Side-chain requirements of a minibinder against an Acinetobacter HTH deoR-type domain-containing protein

A surface that sets a cluster of arginines beside exposed hydrophobic side chains poses a mixed chemical problem. A binder must accommodate charged groups that are costly to take out of water while also covering the nonpolar ground next to them. The site considered here, on an HTH deoR-type domain-containing protein from Acinetobacter, is of this kind. All structures and outcomes are computed rather than measured, so every judgment of binding is a prediction.

The target sequence, which may be one domain of the protein, is: MQLLRSYRYPVSAQNLAQELDISVRTLYRDIELLREQGANIQGEAGLGYVLIEDLALPPLQLDHGEIEALVLGLRWVCRHSDEHLVKSAKNLFHKIQHVLPSAMQEALHNSPMLVGSEYRPQQGENHFTQLIRQAIQDQSILNIEYIDGKKEPSERRIYPLALAYFNEVRLLLGWCEKRHAFRSFRIDRIQQLHNTLQNYQPNRAFLLQQWFNESGISNQDFYFN

The starting design, an 89-residue minibinder, is: SGEEIIRRLKELKKEGERIAREIAANKDDPEKKKELLERLEESLRELQEVFDLYQEHPEIYDEEFEQEFFRRMYSFIFKIMSAKRRLRQ

This is the structural model for those sequences.
């Protein structure tokens, strides 16, 4: 309970379990016990958990630039992301609109900020990115059937670490068991993807740090800290 | 060719390093910041051209080449994002 109160946003099951030094399975059981005791914890696997309190919150104070950034970011997500994340973006837009003063609600709705580009995924690609995001959050091993640029098929067990979005390609960054190395896979070349529901070790944060070291990328550059 | 792609990625890395040094040397110069942002955008356009070269004939590249290409692409993108953040501070 106390850890959830320290967060003002949904927190993944893996992050909570890691902070508490317990398994994700134990965390799910603890969440269910808290719900039985009357805690209003909303969330599900893949999306995260948040404590819902019966408390009236004051309206947010957003300036014009913050509204413009919000609209642009949410419209980008709606044009470049899978259907599940698009639903979340629309829900967030709706929630923010309801807590703003009426004048700002009109500004948010009527913002002139438009996203002119659109990524057109191949059939099934949005389903794969949704499954990948869930597996990253749960730190689950993926089994993929992959066709490389030379049209050669392979099967890989991947510890998924990140999705990278470029204008014309989406990449799955992961640890590849077969190659014993960090590898990137084009989502448009994945033929089949299966979540094994087996958690990988070492955890995502440790593997990402190793990838940072190999790639010369700092932690700050990766997280916008 | 693959050699040409790697050569251009190396040149992009060198340009990114030059820009990073100029950011440090010109911390409070708004005109220089604007020039540096334009150079960063040009570098991103050049990266797109290199990616387009890779995309023309992906079948000639083996897995190890593609992984080297992606690794260099990641490194460059994050360097550019870091440079843009520092210029906007």
């Amino acid at each position: 309970m106390q850890l959830l109160r320290s967060y003002r946003y949904p927190v993944s099951a893996q992050n909570l379990a890691q902070e508490l030094d317990i398994s994700v399975r134990t965390l799910y059981r603890d969440i269910e016990l808290l719900r039985e005791q009357g805690a209003n914890i909303q969330g599900e696997a893949g999306l995260g958990y948040v404590l819902i309190e019966d408390l009236a919150l004051p309206p947010l104070q957003l300036d014009h630039g913050e509204i413009e950034a919000l609209v642009l970011g949410l419209r980008w997500v709606c044009r470049h992301s899978d259907e599940h994340l698009v639903k979340s973006a629309k829900n967030l837009f709706h929630k923010i609109q309801h807590v703003l003063p009426s004048a700002m609600q009109e500004a948010l709705h009527n913002s002139p900020m438009l996203v002119g580009s659109e990524y057109r995924p191949q059939q099934g690609e949005n389903h794969f990115t949704q499954l990948i995001r869930q597996a990253i959050q749960d730190q689950s091993i993926l089994n993929i059937e992959y066709i490389d640029g030379k049209k050669e098929p392979s099967e890989r067990r991947i510890y998924p670490l990140a999705l990278a979005y470029f204008n014309e390609v989406r990449l799955l960054l992961g640890w590849c068991e077969k190659r014993h190395a960090f590898r990137s896979f084009r989502i448009d070349r994945i033929q089949q993807l299966h979540n094994t529901l087996q958690n990988y070790q070492p955890n995502r944060a440790f593997l990402l740090q190793q990838w940072f070291n190999e790639s010369g990328i700092s932690n700050q550059d990766f997280y916008f800290n | 060719s693959g050699e040409e792609i790697i050569r251009r990625l190396k040149e992009l890395k060198k340009e990114g390093e030059r820009i990073a040094r100029e950011i440090a040397a010109n911390k409070d110069d708004p005109e220089k910041k604007k020039e540096l942002l334009e150079r960063l955008e040009e570098s991103l356009r050049e990266l797109q051209e290199v990616f387009d070269l890779y995309q023309e004939h992906p079948e000639i590249y083996d897995e190890e080449f593609e992984q080297e290409f992606f690794r260099r692409m990641y490194s460059f993108i994050f360097k550019i994002m870091s440079a843009k953040r520092r210029l906007r501070q």

The target presents R156, R179, R183, R186 and R189 near a nonpolar patch formed by A164, F166, V169 and L171, most of which lies on strands. W211, I217 and F222 extend this patch toward the acidic D221. The binder meets the site mainly with its third helix, assisted by its second. Each variant carries one substitution and is compared with the working design, the best design up to that point.

1. Q67L, in the binder's third helix, is strongly disfavored by the calculation. The original glutamine lies against target R183 and hydrogen-bonds to the backbone of target S184. Leucine cannot make that bond and brings a branched, nonpolar group to a polar spot. The variant has no reliably predicted pose, so this explanation rests on the starting structure alone.

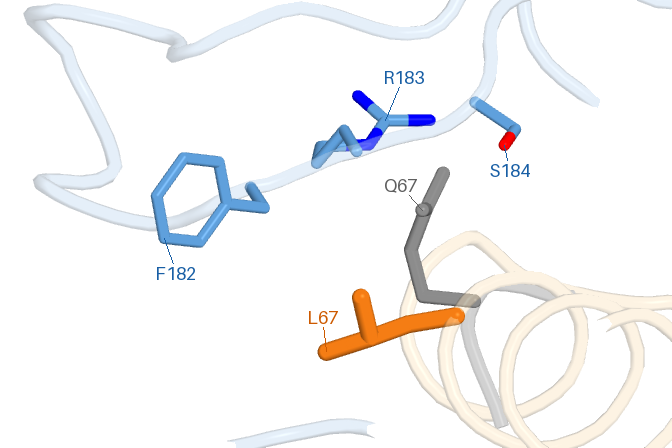
Q67L near target F182, R183 and S184, with the old side chain gray, the new one orange and target residues blue. Only one of the repeated predictions is pictured each time, with dashes for its possible hydrogen bonds; a bond that most other predictions lack is treated as absent in the text.

2. The calculation disfavors Q67E. Glutamate still rests on target R183, but the bond to the S184 backbone disappears, as does the salt bridge from binder E64 to R183. A new bond from the backbone of binder P58 to target R189 does not compensate. Unlike an amide, a carboxylate cannot donate a hydrogen bond, which may matter more here than a charge complementary to arginine.

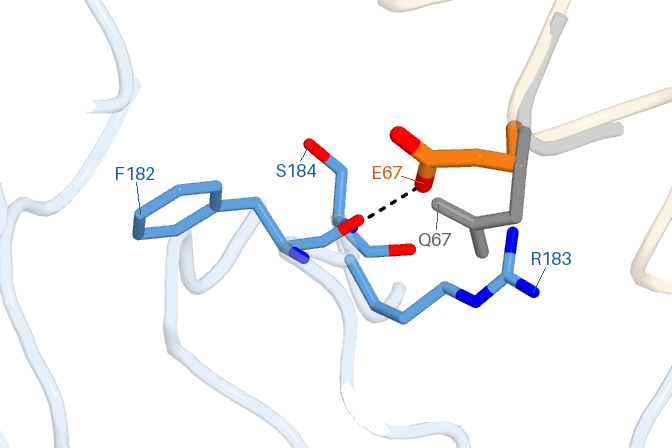
Q67E beside target F182, R183 and S184.

3. Q67N is disfavored. Asparagine preserves both the contact with target R183 and the bond to the S184 backbone, and binder E64 gains a salt bridge to target R179. The contacts do not explain the result, although an amide with one methylene less may reach its partner in poorer geometry.

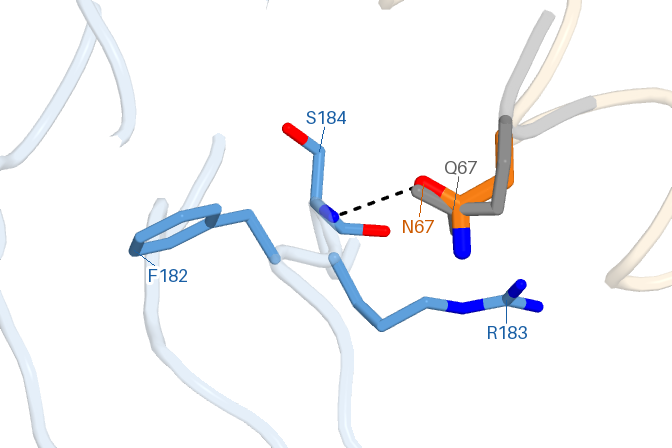
Q67N with target F182, R183 and S184 alongside.

4. E63Q, near the start of the third helix, is disfavored by the calculation. The glutamate forms salt bridges with target R156, R179 and R183. Glutamine keeps a hydrogen bond to R156, touches target Y146 and bonds through its backbone to target D148, but it forms no ion pairs. Since the two side chains are nearly the same size, the negative charge is probably what suits this basic cluster.

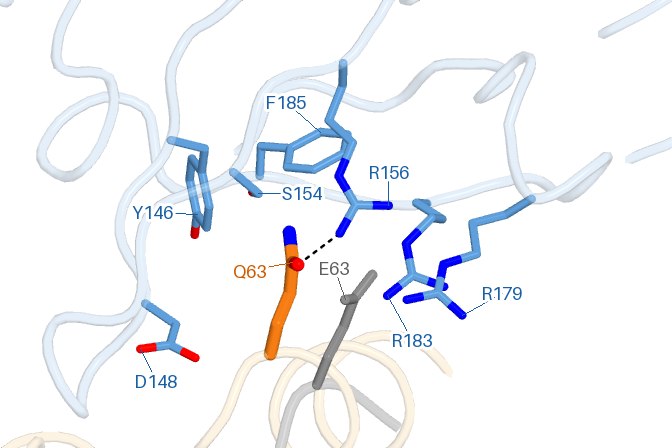
E63Q among target residues including Y146, D148, R156, R179 and R183.

5. F78M makes no appreciable difference to the calculation. Farther along the third helix, methionine covers target I217, D221 and F222 just as phenylalanine does, although binder R85 loses its salt bridge to D221. A large nonpolar side chain appears sufficient here, with or without a ring. The working design retains F78.

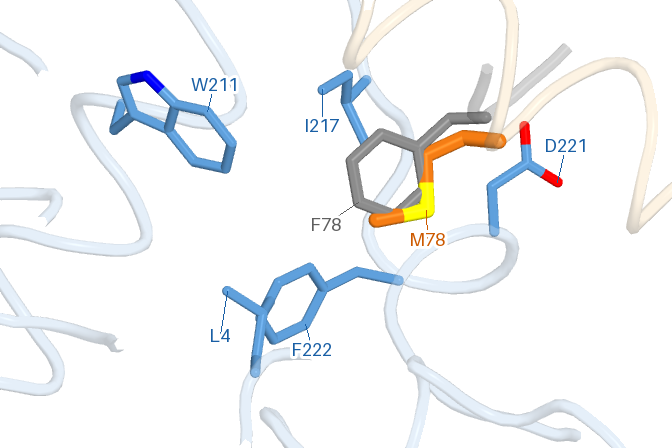
F78M facing target W211, I217, D221 and F222.

6. The calculation favors D62G, in the loop preceding the third helix. Aspartate lies against target K150 without forming a salt bridge, whereas glycine scarcely reaches it. At the other end of the helix, binder R85 gains a hydrogen bond to target Q220. Glycine permits backbone angles that other residues resist, and it may let the helix settle more comfortably. D62G enters the working design.

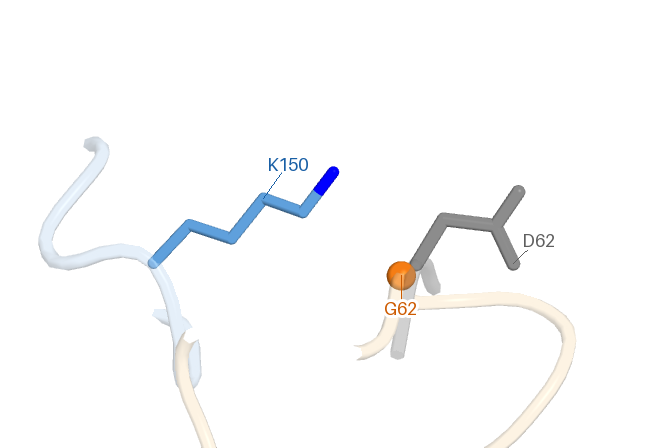
D62G next to target K150.

7. S82G, late in the third helix, is disfavored. Serine only grazes target D221, and glycine has similarly faint contact with D221 and N225. Binder M81 comes to rest on target N225, while R85 loses its bond to Q220. With so little direct contact at stake, the cause is uncertain, though glycine may loosen this end of the helix.

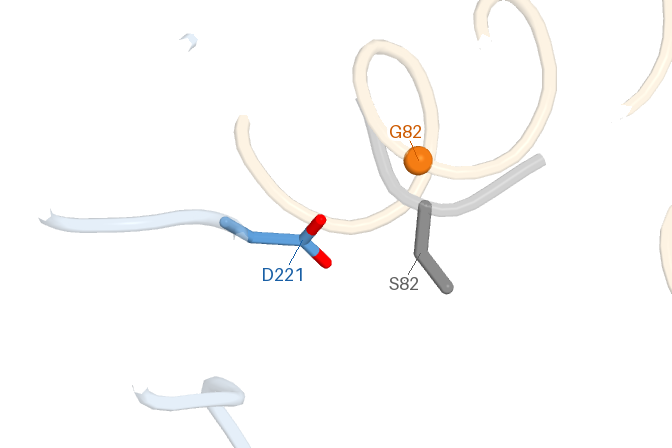
S82G opposite target D221.

8. E66R is strongly disfavored by the calculation. In the working design, this third-helix glutamate forms a salt bridge with target R189. Reversing its charge removes that partner and would place a long, positive side chain near target R186 and R189. Repulsion is a plausible cause, but the prediction yields no dependable arrangement of the complex in which to check it.

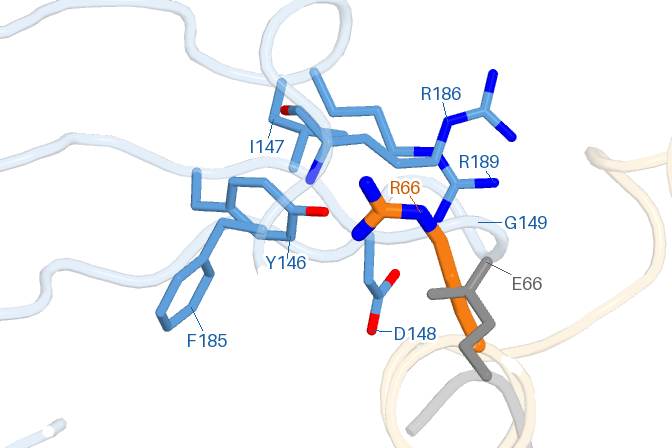
E66R, overlaid on the working design's pose, near target D148, G149, R186 and R189.

9. I77T is favored by the calculation. Isoleucine, midway along the third helix, sits against target F166, while the smaller threonine hardly meets the ring, and no new contact appears elsewhere. The contacts leave the gain unexplained. Possibly isoleucine crowds F166, or a partly polar residue better suits the edge of the patch. The working design now carries D62G and I77T.

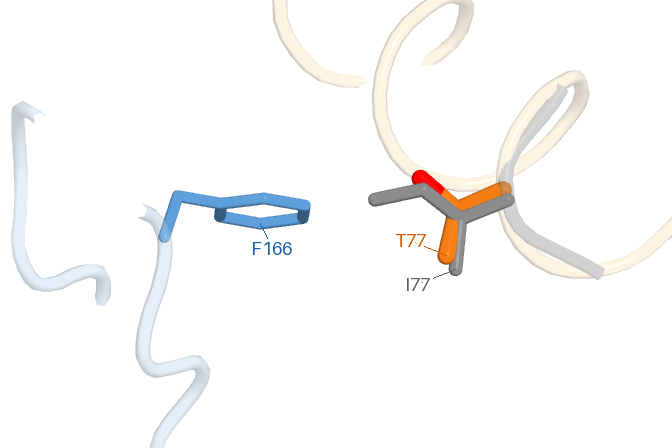
I77T beside target F166.

10. The calculation is essentially indifferent to M73L. Both residues lie against target F166 from the third helix. Binder T77 moves closer to F166, and binder K79 and S82 gain hydrogen bonds to the target, while contacts from F51 to target V169, Y54 to R186 and M81 to D221 lapse. Either aliphatic side chain seems able to cover the ring, and M73 stays.

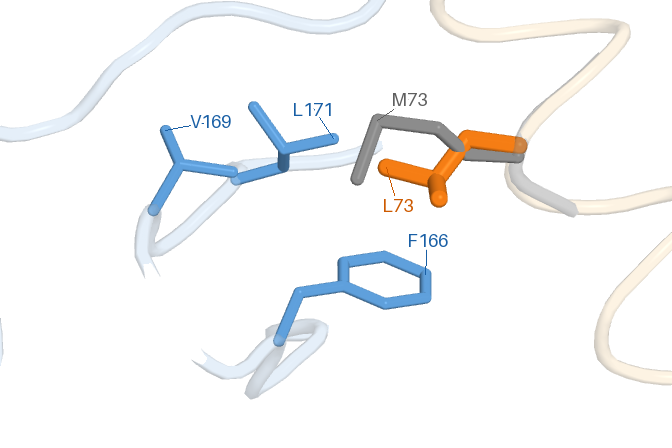
M73L near target F166, V169 and L171.

11. Y74Q is strongly disfavored. From the middle of the third helix, tyrosine packs against target A164, F166, L171 and W211 and hydrogen-bonds to S184. Glutamine keeps that bond and still reaches F166 and W211, but gives up A164 and L171. Binder T77 and F78 close in on F166 without making up the loss. A slender polar chain is probably a poor replacement for a ring in this hydrophobic hollow.

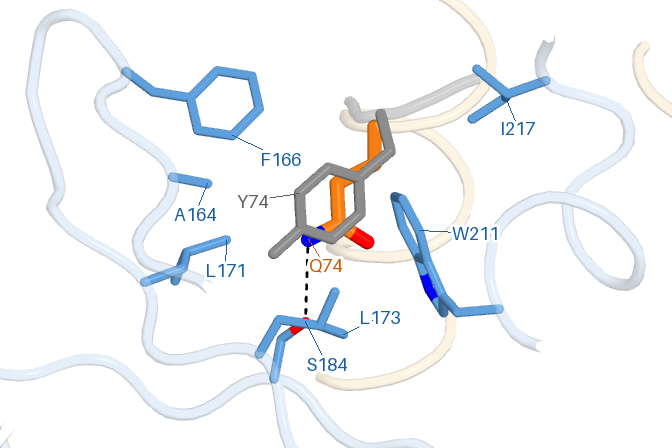
Y74Q surrounded by target A164, F166, L171, S184 and W211.

12. The calculation disfavors S82Y. Tyrosine turns serine's marginal contact with target D221 into close packing, but binder M81 loses its own contact with D221, and R85 no longer bonds to target Q220. The ring may displace its neighbors while offering little to an acidic side chain.

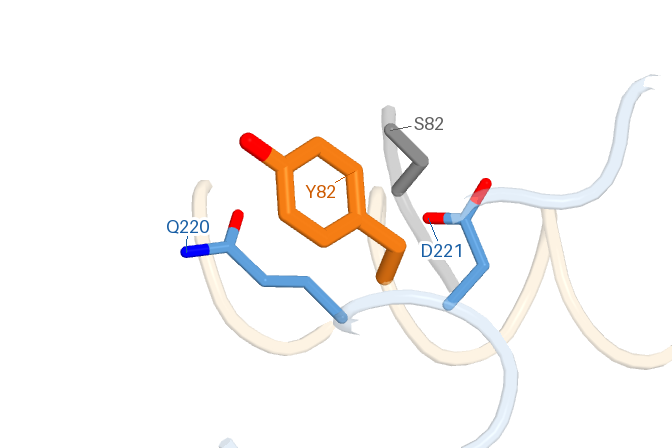
S82Y near target Q220 and D221.

13. Q67M is disfavored by the calculation. Methionine lies along target R179 and R183 but cannot reproduce glutamine's bond to the S184 backbone. Binder E64 exchanges its salt bridge to R183 for one to R179, and binder F70 loses contact with S184. Taken with the leucine, glutamate and asparagine variants, this suggests that the position needs both an amide and the reach of glutamine.

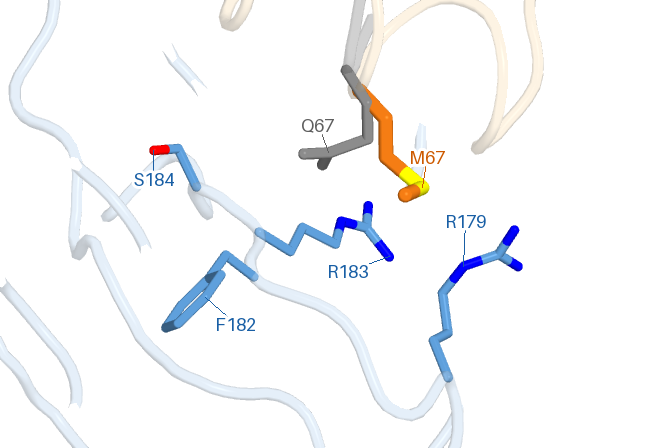
Q67M against target R179, F182, R183 and S184.

14. S82G, now made in the presence of I77T, is neither favored nor disfavored. Glycine, like serine, only brushes target D221. Binder R86 gains a salt bridge to D221 and K79 bonds to the backbone of target G216, while F51 and M81 lose their contacts with V169 and D221, respectively. The penalty seen in variant 7 thus appears to depend on context, and serine is retained.

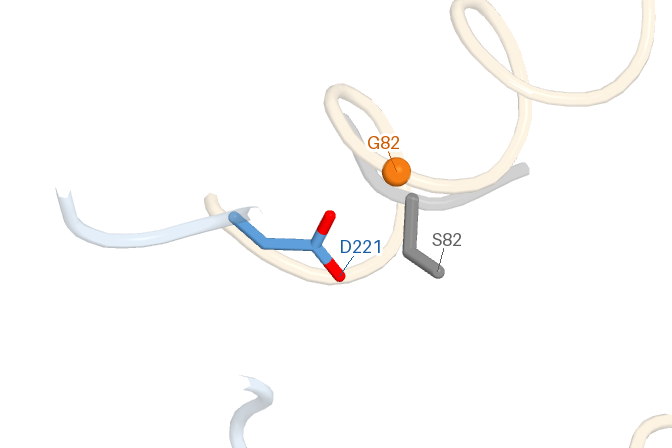
S82G, in the design carrying I77T, opposite target D221.

15. Y74F leaves the calculated outcome about the same. Phenylalanine loses the hydrogen bond to target S184 but preserves the packing against A164, F166, L171 and W211. Elsewhere, binder S82 gains a bond to target D221, while F51 and Y54 lose contacts with V169 and R186. Because glutamine keeps the S184 bond and fares much worse, the ring appears to matter more than the hydroxyl. Y74 remains in the working design.

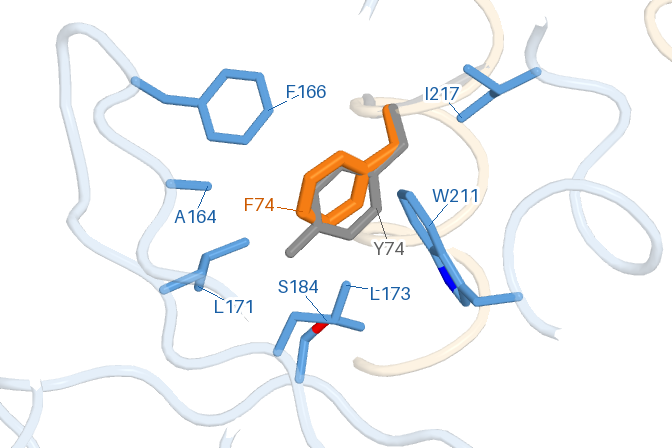
Y74F within the pocket lined by target A164, F166, L171, S184 and W211.

The best design overall combines D62G and I77T. The calculation strongly favors it over the starting design and predicts its interface with confidence.

Its sequence is: SGEEIIRRLKELKKEGERIAREIAANKDDPEKKKELLERLEESLRELQEVFDLYQEHPEIYGEEFEQEFFRRMYSFTFKIMSAKRRLRQ

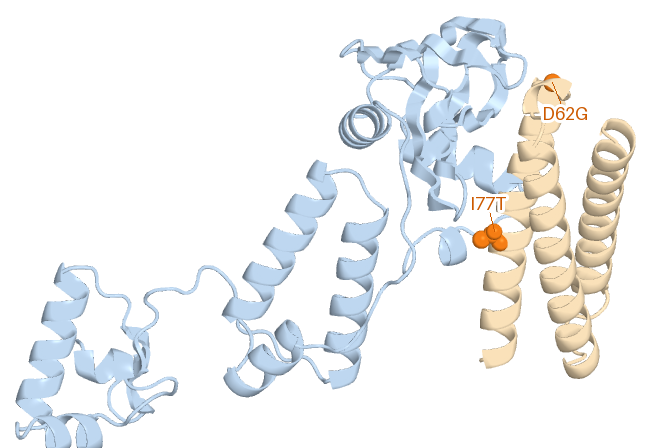
The final complex, with the target pale blue, the binder pale orange and the side chains that differ from the start shown as orange spheres.

Against this target, the predictions favor a helix that is acidic where it meets the arginines and hydrophobic where it crosses the adjoining patch. Binder E63 pairs with target R156, R179 and R183, and binder E66 with R189. Binder Q67 provides an amide at the right distance from the target's S184 backbone. Position 74 calls for an aromatic ring, either tyrosine or phenylalanine, while position 73 accepts methionine or leucine and position 78 phenylalanine or methionine. Binder F51, Y54, Q55, E64, F70, M81 and R85 also contact the target in the final model, but their preferences are untested.

At the margins, the predictions favor less bulk, with glycine at binder position 62, threonine at 77 and serine kept at 82. They weigh against neutralizing E63, reversing the charge of E66, replacing Q67, exchanging the ring at 74 for a polar chain, and crowding target D221 with a large residue at 82.